# Designing a minibinder for a Sphingomonas phasin domain-containing protein

Target sequence: MTDDRNDMGRAAADAAQNATDRMRASGQHMLESGSTISTKILDQVESNTQEAFAAMRAAAQAKDLSQVMQIQSDYLRTQGQRSMEQAREIGQLIMQFGRASVSPGGGSDAA

Starting binder: SFSPEEIKRIIKSFLSQQKKINKEANEYLKSELKKFGLDDDEEVEAILDVYEALQDAPLAAAL

Folding the sequences together gives this model.
Amino acid sequence: MTDDRNDMGRAAADAAQNATDRMRASGQHMLESGSTISTKILDQVESNTQEAFAAMRAAAQAKDLSQVMQIQSDYLRTQGQRSMEQAREIGQLIMQFGRASVSPGGGSDAA
Amino acid sequence: SFSPEEIKRIIKSFLSQQKKINKEANEYLKSELKKFGLDDDEEVEAILDVYEALQDAPLAAAL
């Protein structure tokens, strides 16, 4: 129990390394399948980061907790809508490339 | 004039809400891909892992 923080720090470092290794492998596949998906994901991450910081800055300027809760409510609604649109964009790109590489002979002879 | 503890709670609340939003978006994306039979594709699963990891990048930067 005394080393929980060290174990959590080591586990976090291992998770980060594993995520980095997976991102390298995924990046290679994305480059081969199309850089469009990678660019779109990075654009979305940039936009999400900017919006998160804007909301935190607005909360820091709030007069009281009531204004902070209003800002959080607006942030949640706005980011919820944006996040769903962002997911739709990624899904369309994945389906575009996934369909191109899938279903050899899985169809029927008649059609 | 919020105390440092109140500010920390406010920031944690924002990060928790963002994490919930990310989870819901990921579930929506997986549901869409399942409709097209792509949810078992190894390459698609790798893309989803990258997408989920990158969505959490703002949260990691804030911590």

All structures and outcomes here are computed predictions, untested by experiment.

## Along the binder's two helices

Problem: What do the binder substitutions L29R/A46Y do to the starting design?

Solution: Predicted binding is essentially unchanged, so the start remains the incumbent, the best design so far. In helix 1, R29 keeps leucine's contact with target A87 but loses I90, while Y46 in helix 2 finds no steady partner. The binder shifts, trading contacts elsewhere.

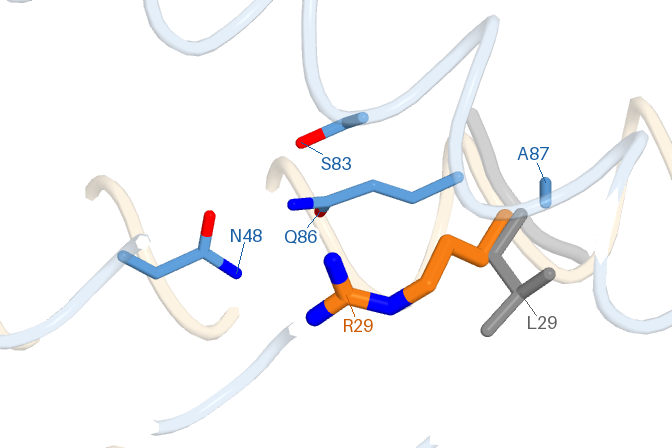
L29R near target Q86 and A87, with the old side chain gray, the new one orange and target residues blue. These views use one predicted model apiece and draw its polar contacts as dashes; the text goes by what most predictions agree on, which may be fewer bonds.

Problem: How does L29V/I47N compare?

Solution: It is predicted to be harmless, and the incumbent stays. The smaller V29 also keeps target A87 and loses I90, while binder position 47 moves from target M30 and I37 to I94 in a shifted pose. Neither original side chain seems essential.

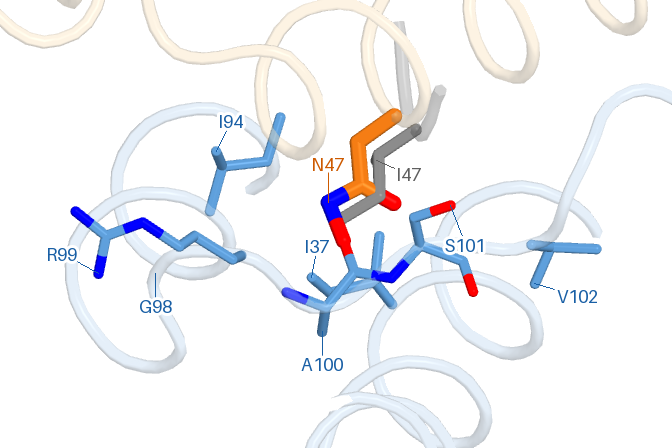
I47N near target I37 and I94.

Problem: What happens with I11R/L29F?

Solution: Predicted binding is sharply reduced. Binder I11 lay against target M56, and L29 against target A87 and I90, but the variant cannot be placed reliably. A charge beside methionine or a bulky ring at 29 could be responsible.

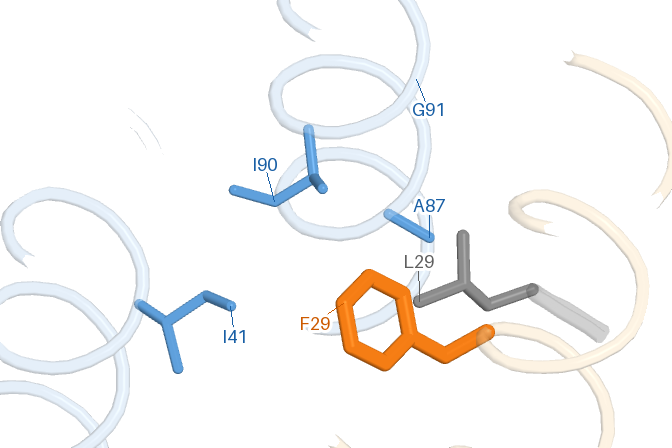
L29F near target A87 and I90.

Problem: What is the effect of F14H/L54M?

Solution: The pair is predicted to be very harmful, leaving no dependable pose. Binder F14 nestled among target A55, A59, Q72 and Y75, and L54 met target I41. Polar histidine may suit that largely hydrophobic patch around 14 poorly, though its effect is not isolated.

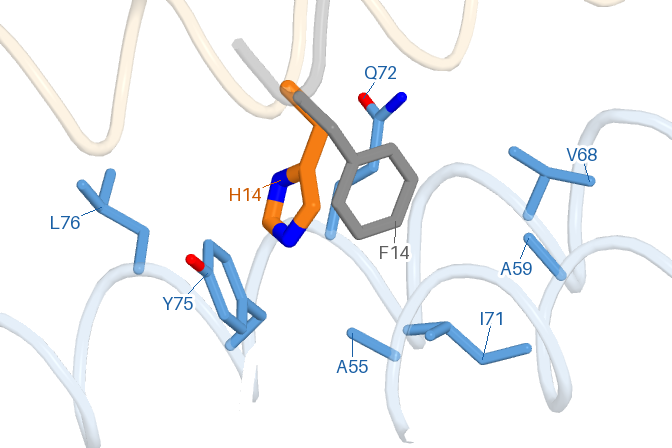
F14H overlaid on the earlier pose, near target A55, A59, Q72 and Y75.

Problem: How does Q18E/E43D fare?

Solution: It is predicted to diminish binding, and its pose is uncertain. Binder Q18 and E43 made hydrogen bonds to target Y75 and S33, respectively. Glutamate lacks glutamine's hydrogen-bond donor, and aspartate has a shorter reach, so either bond might suffer.

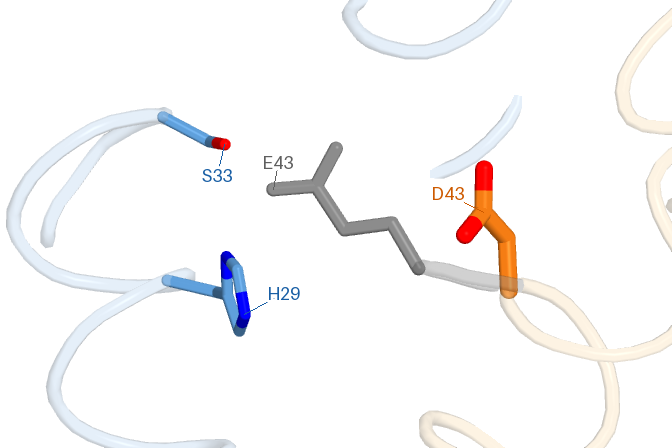
E43D overlaid on the earlier pose, near target H29 and S33.

Problem: What about F14M/F36W?

Solution: Predicted binding stays about level, and the variant is not adopted. M14 keeps target Q72 and Y75 but loses A55 and A59; W36 keeps target M95 but loses R99. Compared with the histidine variant, this suggests that position 14 needs hydrophobicity more than a ring.

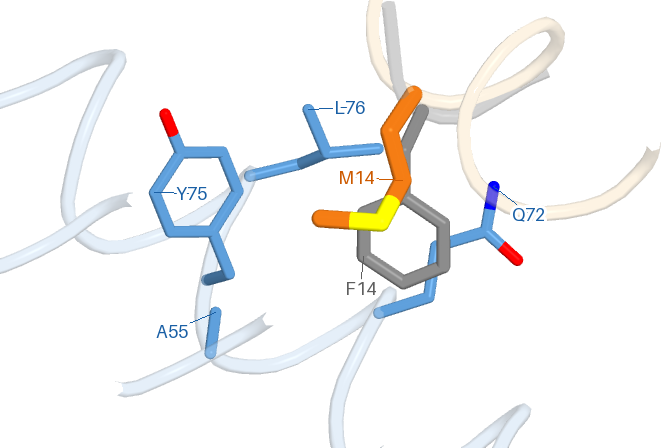
F14M near target A55, Q72 and Y75.

## Helix 1 and the connecting loop

Problem: What does I7L/E24A/Y28E do?

Solution: It is predicted to boost binding greatly and becomes the incumbent. Binder Y28 formed a hydrogen bond with target R88; E28 forms a salt bridge there and lies against target M84 and A87. L7 gains target A60, while A24, like the glutamate before it, only grazes target M84. As the pose shifts, binder E32 reaches target R88 and G91 and hydrogen-bonds to Q92. Charge pairing plausibly helps, but no single substitution can be credited.

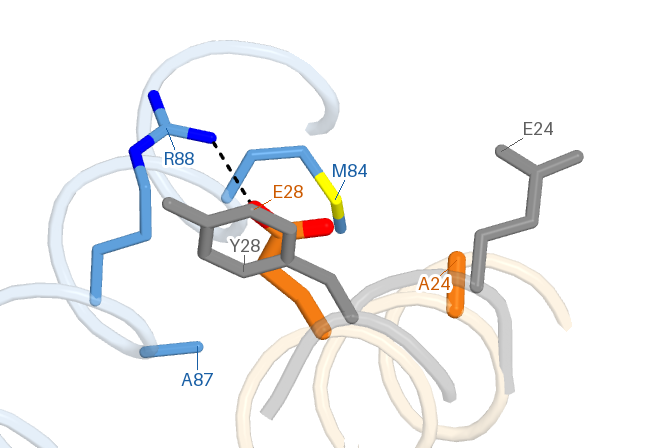
Y28E and E24A near target M84, A87 and R88.

Problem: How does E28R/E32D/L54I compare with this incumbent?

Solution: Predicted binding is reduced. R28 replaces the salt bridge with a like charge beside target R88. The shorter D32 only brushes that arginine and loses the bond to target Q92, while I54 keeps target I41 but loses L42. Each change could contribute.

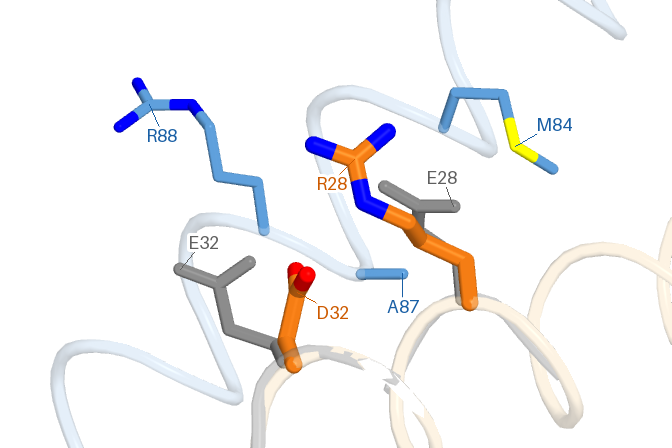
E28R and E32D near target M84, A87 and R88.

Problem: What follows from I21V/L38G?

Solution: Predicted binding falls steeply. Binder I21 spanned target L76, Q79 and G80, whereas valine reaches only Q79. In the binder's loop, G38 gives up leucine's contact with target M95, and the shifted pose loses the hydrogen bond to target Q92. Less hydrophobic packing and a looser loop are plausible causes.

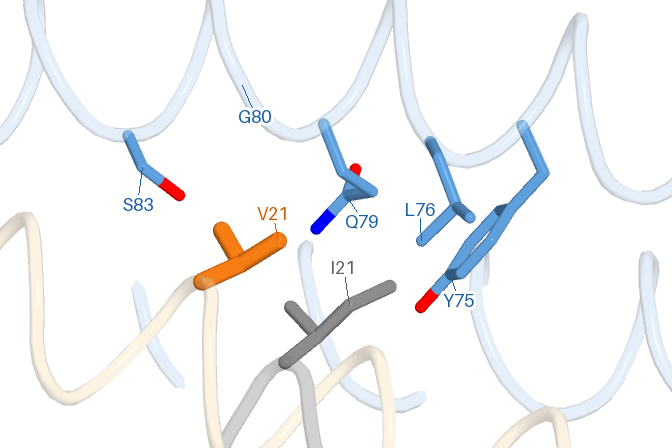
I21V near target L76, Q79 and G80.

Problem: What is the outcome of L33I/F36N/L54R?

Solution: The combination is predicted to be very harmful. I33 keeps target I94 but loses G91 and M95, and polar N36 keeps target M95 but loses Q92. R54 leaves target I41 and L42 for V45 and a hydrogen bond to Q86. That bond apparently cannot offset the losses, which include binder E32's contacts.

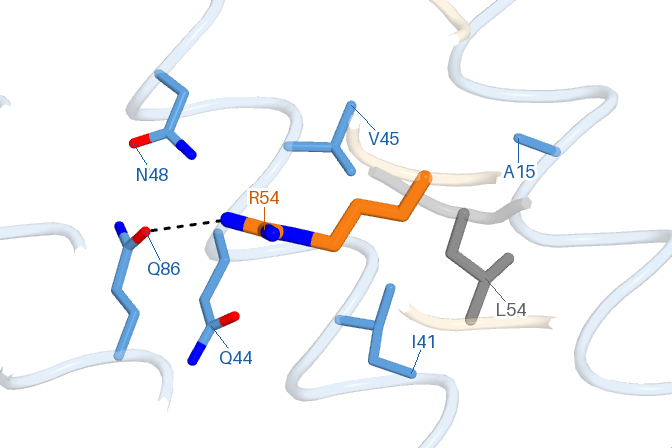
L54R near target I41, V45 and Q86.

Problem: And Q17L/F36L?

Solution: This pair is predicted to be helpful and is carried forward. Binder Q17 only skimmed target Q72 and L76, while L17 settles against both. L36 preserves phenylalanine's contacts with target Q92 and M95. Added nonpolar packing at 17 may explain the gain, though the substitutions are not separated.

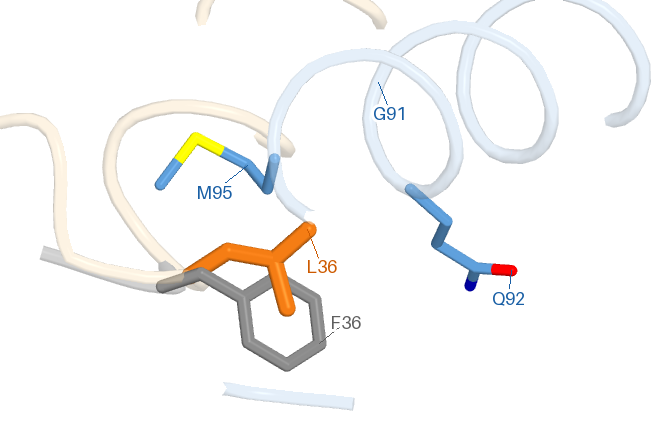
F36L near target G91, Q92 and M95.

## The chain termini and the helical faces

Problem: What does L17K/L38G/L63F change?

Solution: It is predicted to diminish binding greatly. K17 keeps target Q72 but loses L76, and G38 hardly reaches target M95. Binder position 63 has no steady partner before or after. Both variants containing L38G fare badly, which points to the loop leucine without proving its role.

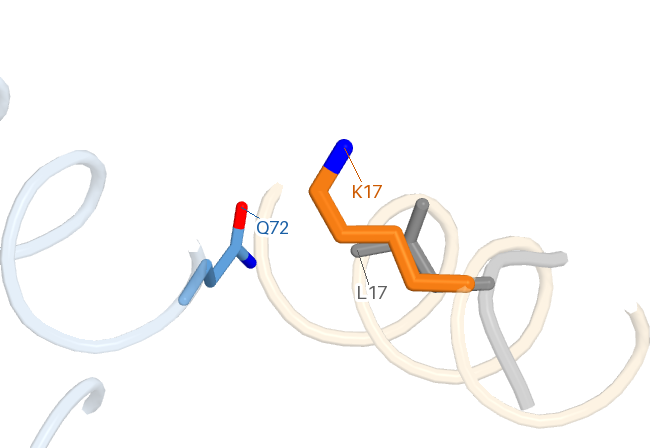
L17K beside target Q72.

Problem: How does the binder respond to S1Y/F2P?

Solution: Predicted binding is reduced. Binder F2 touched target A60, A62, D64, L65 and V68; proline retains only A60. Y1 adds contacts with target K63 and D64 that serine lacked, but these seem a poor replacement for the phenyl ring's broad coverage.

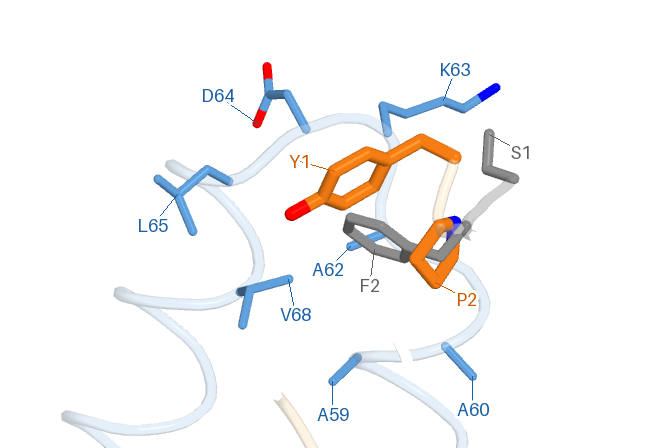
F2P and S1Y near target A60, K63, D64, L65 and V68.

Problem: What comes of A25E/E43F/A62W?

Solution: A large drop in binding is predicted. Binder A25 sat against target S83, E43 met target M23, and the binder's A62 had no stable contact. Every replacement is bulkier, so crowding is possible, but without a trustworthy pose the contacts cannot identify a cause.

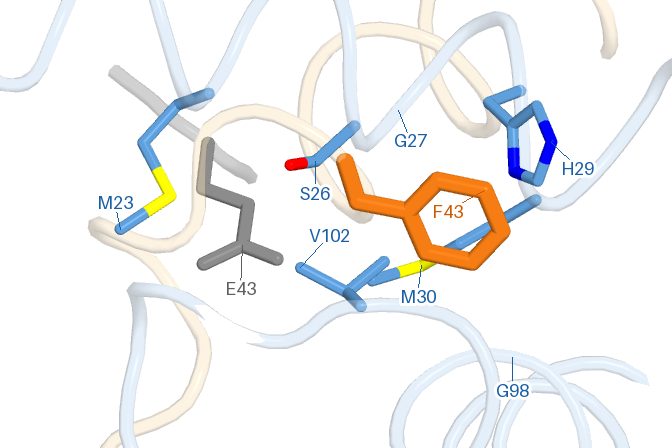
E43F overlaid on the earlier pose, near target M23, S26 and M30.

Problem: How does E32D/L33I/L63M fare?

Solution: It is predicted to be harmful. D32 again loses the hydrogen bond to target Q92, and I33 again loses target G91 and M95. Binder position 63 still has no partner. Charge and hydrophobicity are conserved, so length and branching probably matter here.

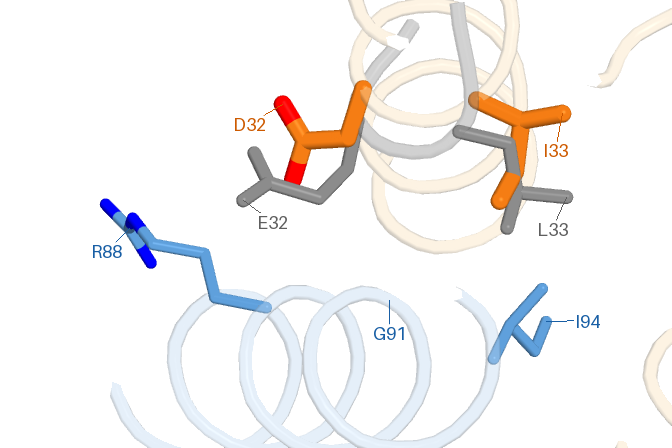
L33I and E32D near target R88, G91 and I94.

Problem: What happens with F2V/S13T/I47E?

Solution: The variant is predicted to diminish binding. V2, like proline, retains only target A60. T13 touches target Q72 without serine's hydrogen bond, and charged E47 merely brushes target I94, where isoleucine packed. The repeated loss at position 2 suggests that a large side chain matters there.

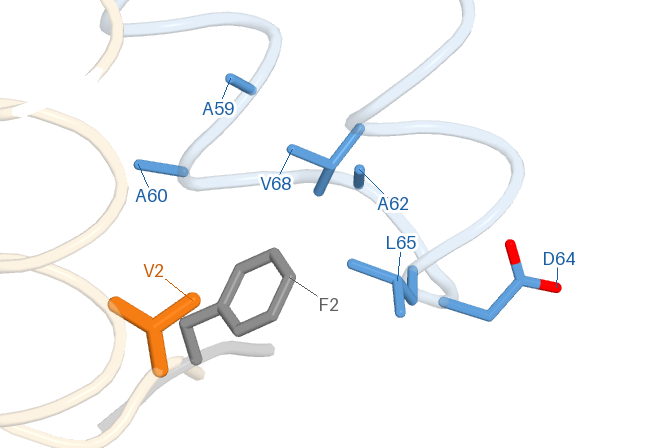
F2V near target A60, L65 and V68.

Problem: What is the effect of P58Q/A62M?

Solution: Predicted binding is improved, making this variant the incumbent. In helix 2, Q58 meets target T49 where proline met V45, and M62 reaches target A52 and M56 where alanine had no steady contact. Removing proline may regularize the helix, and methionine adds hydrophobic reach; either or both could help.

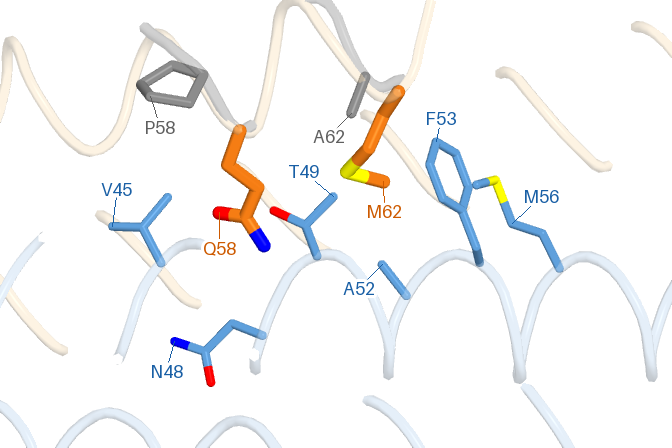
P58Q and A62M near target V45, T49, A52 and M56.

## The whole interface

The best design overall carries I7L/Q17L/E24A/Y28E/F36L/P58Q/A62M and is predicted to bind far better than the start.

Final binder: SFSPEELKRIIKSFLSLQKKINKAANEELKSELKKLGLDDDEEVEAILDVYEALQDAQLAAML

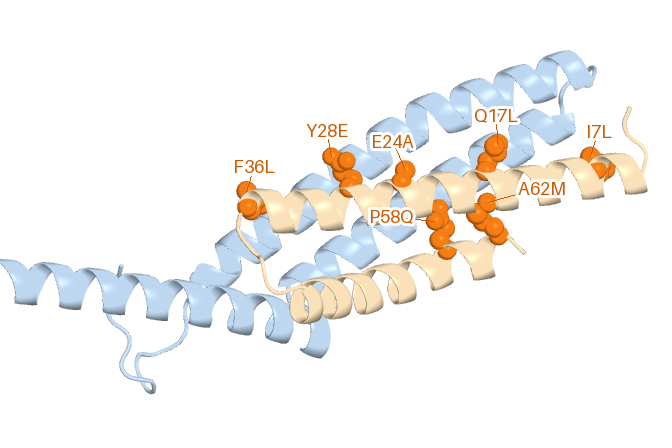
The final complex, with the target pale blue, the binder pale orange and side chains that differ from the start as orange spheres.

The predictions favor a long hydrophobic face on the binder, though every positional preference is inferred from combined substitutions. At one end, they favor a large side chain like F2 against target L65 and V68, with nonpolar binder residues at 7, 11, 14, 17 and 21 covering target M56, A60, Y75 and L76. At the other, binder leucines 33, 36 and 38 surround target M95. On helix 2, L54 covers target I41 and L42, and the favored Q58/M62 pair extends the interface over target T49, A52 and M56.

Around target R88 and Q92, the predictions favor the charge and reach of binder glutamates 28 and 32. They also favor keeping binder S13 and Q18, which hydrogen-bond to target Q72 and Y75.

Binder position 29 tolerates arginine or valine in the combinations tried. Elsewhere on the binder, the predictions argue against shrinking 2, 21, 32 or 38, using isoleucine at 33, placing a positive charge at 11, 17, 28 or 54, or making 14 or 36 polar.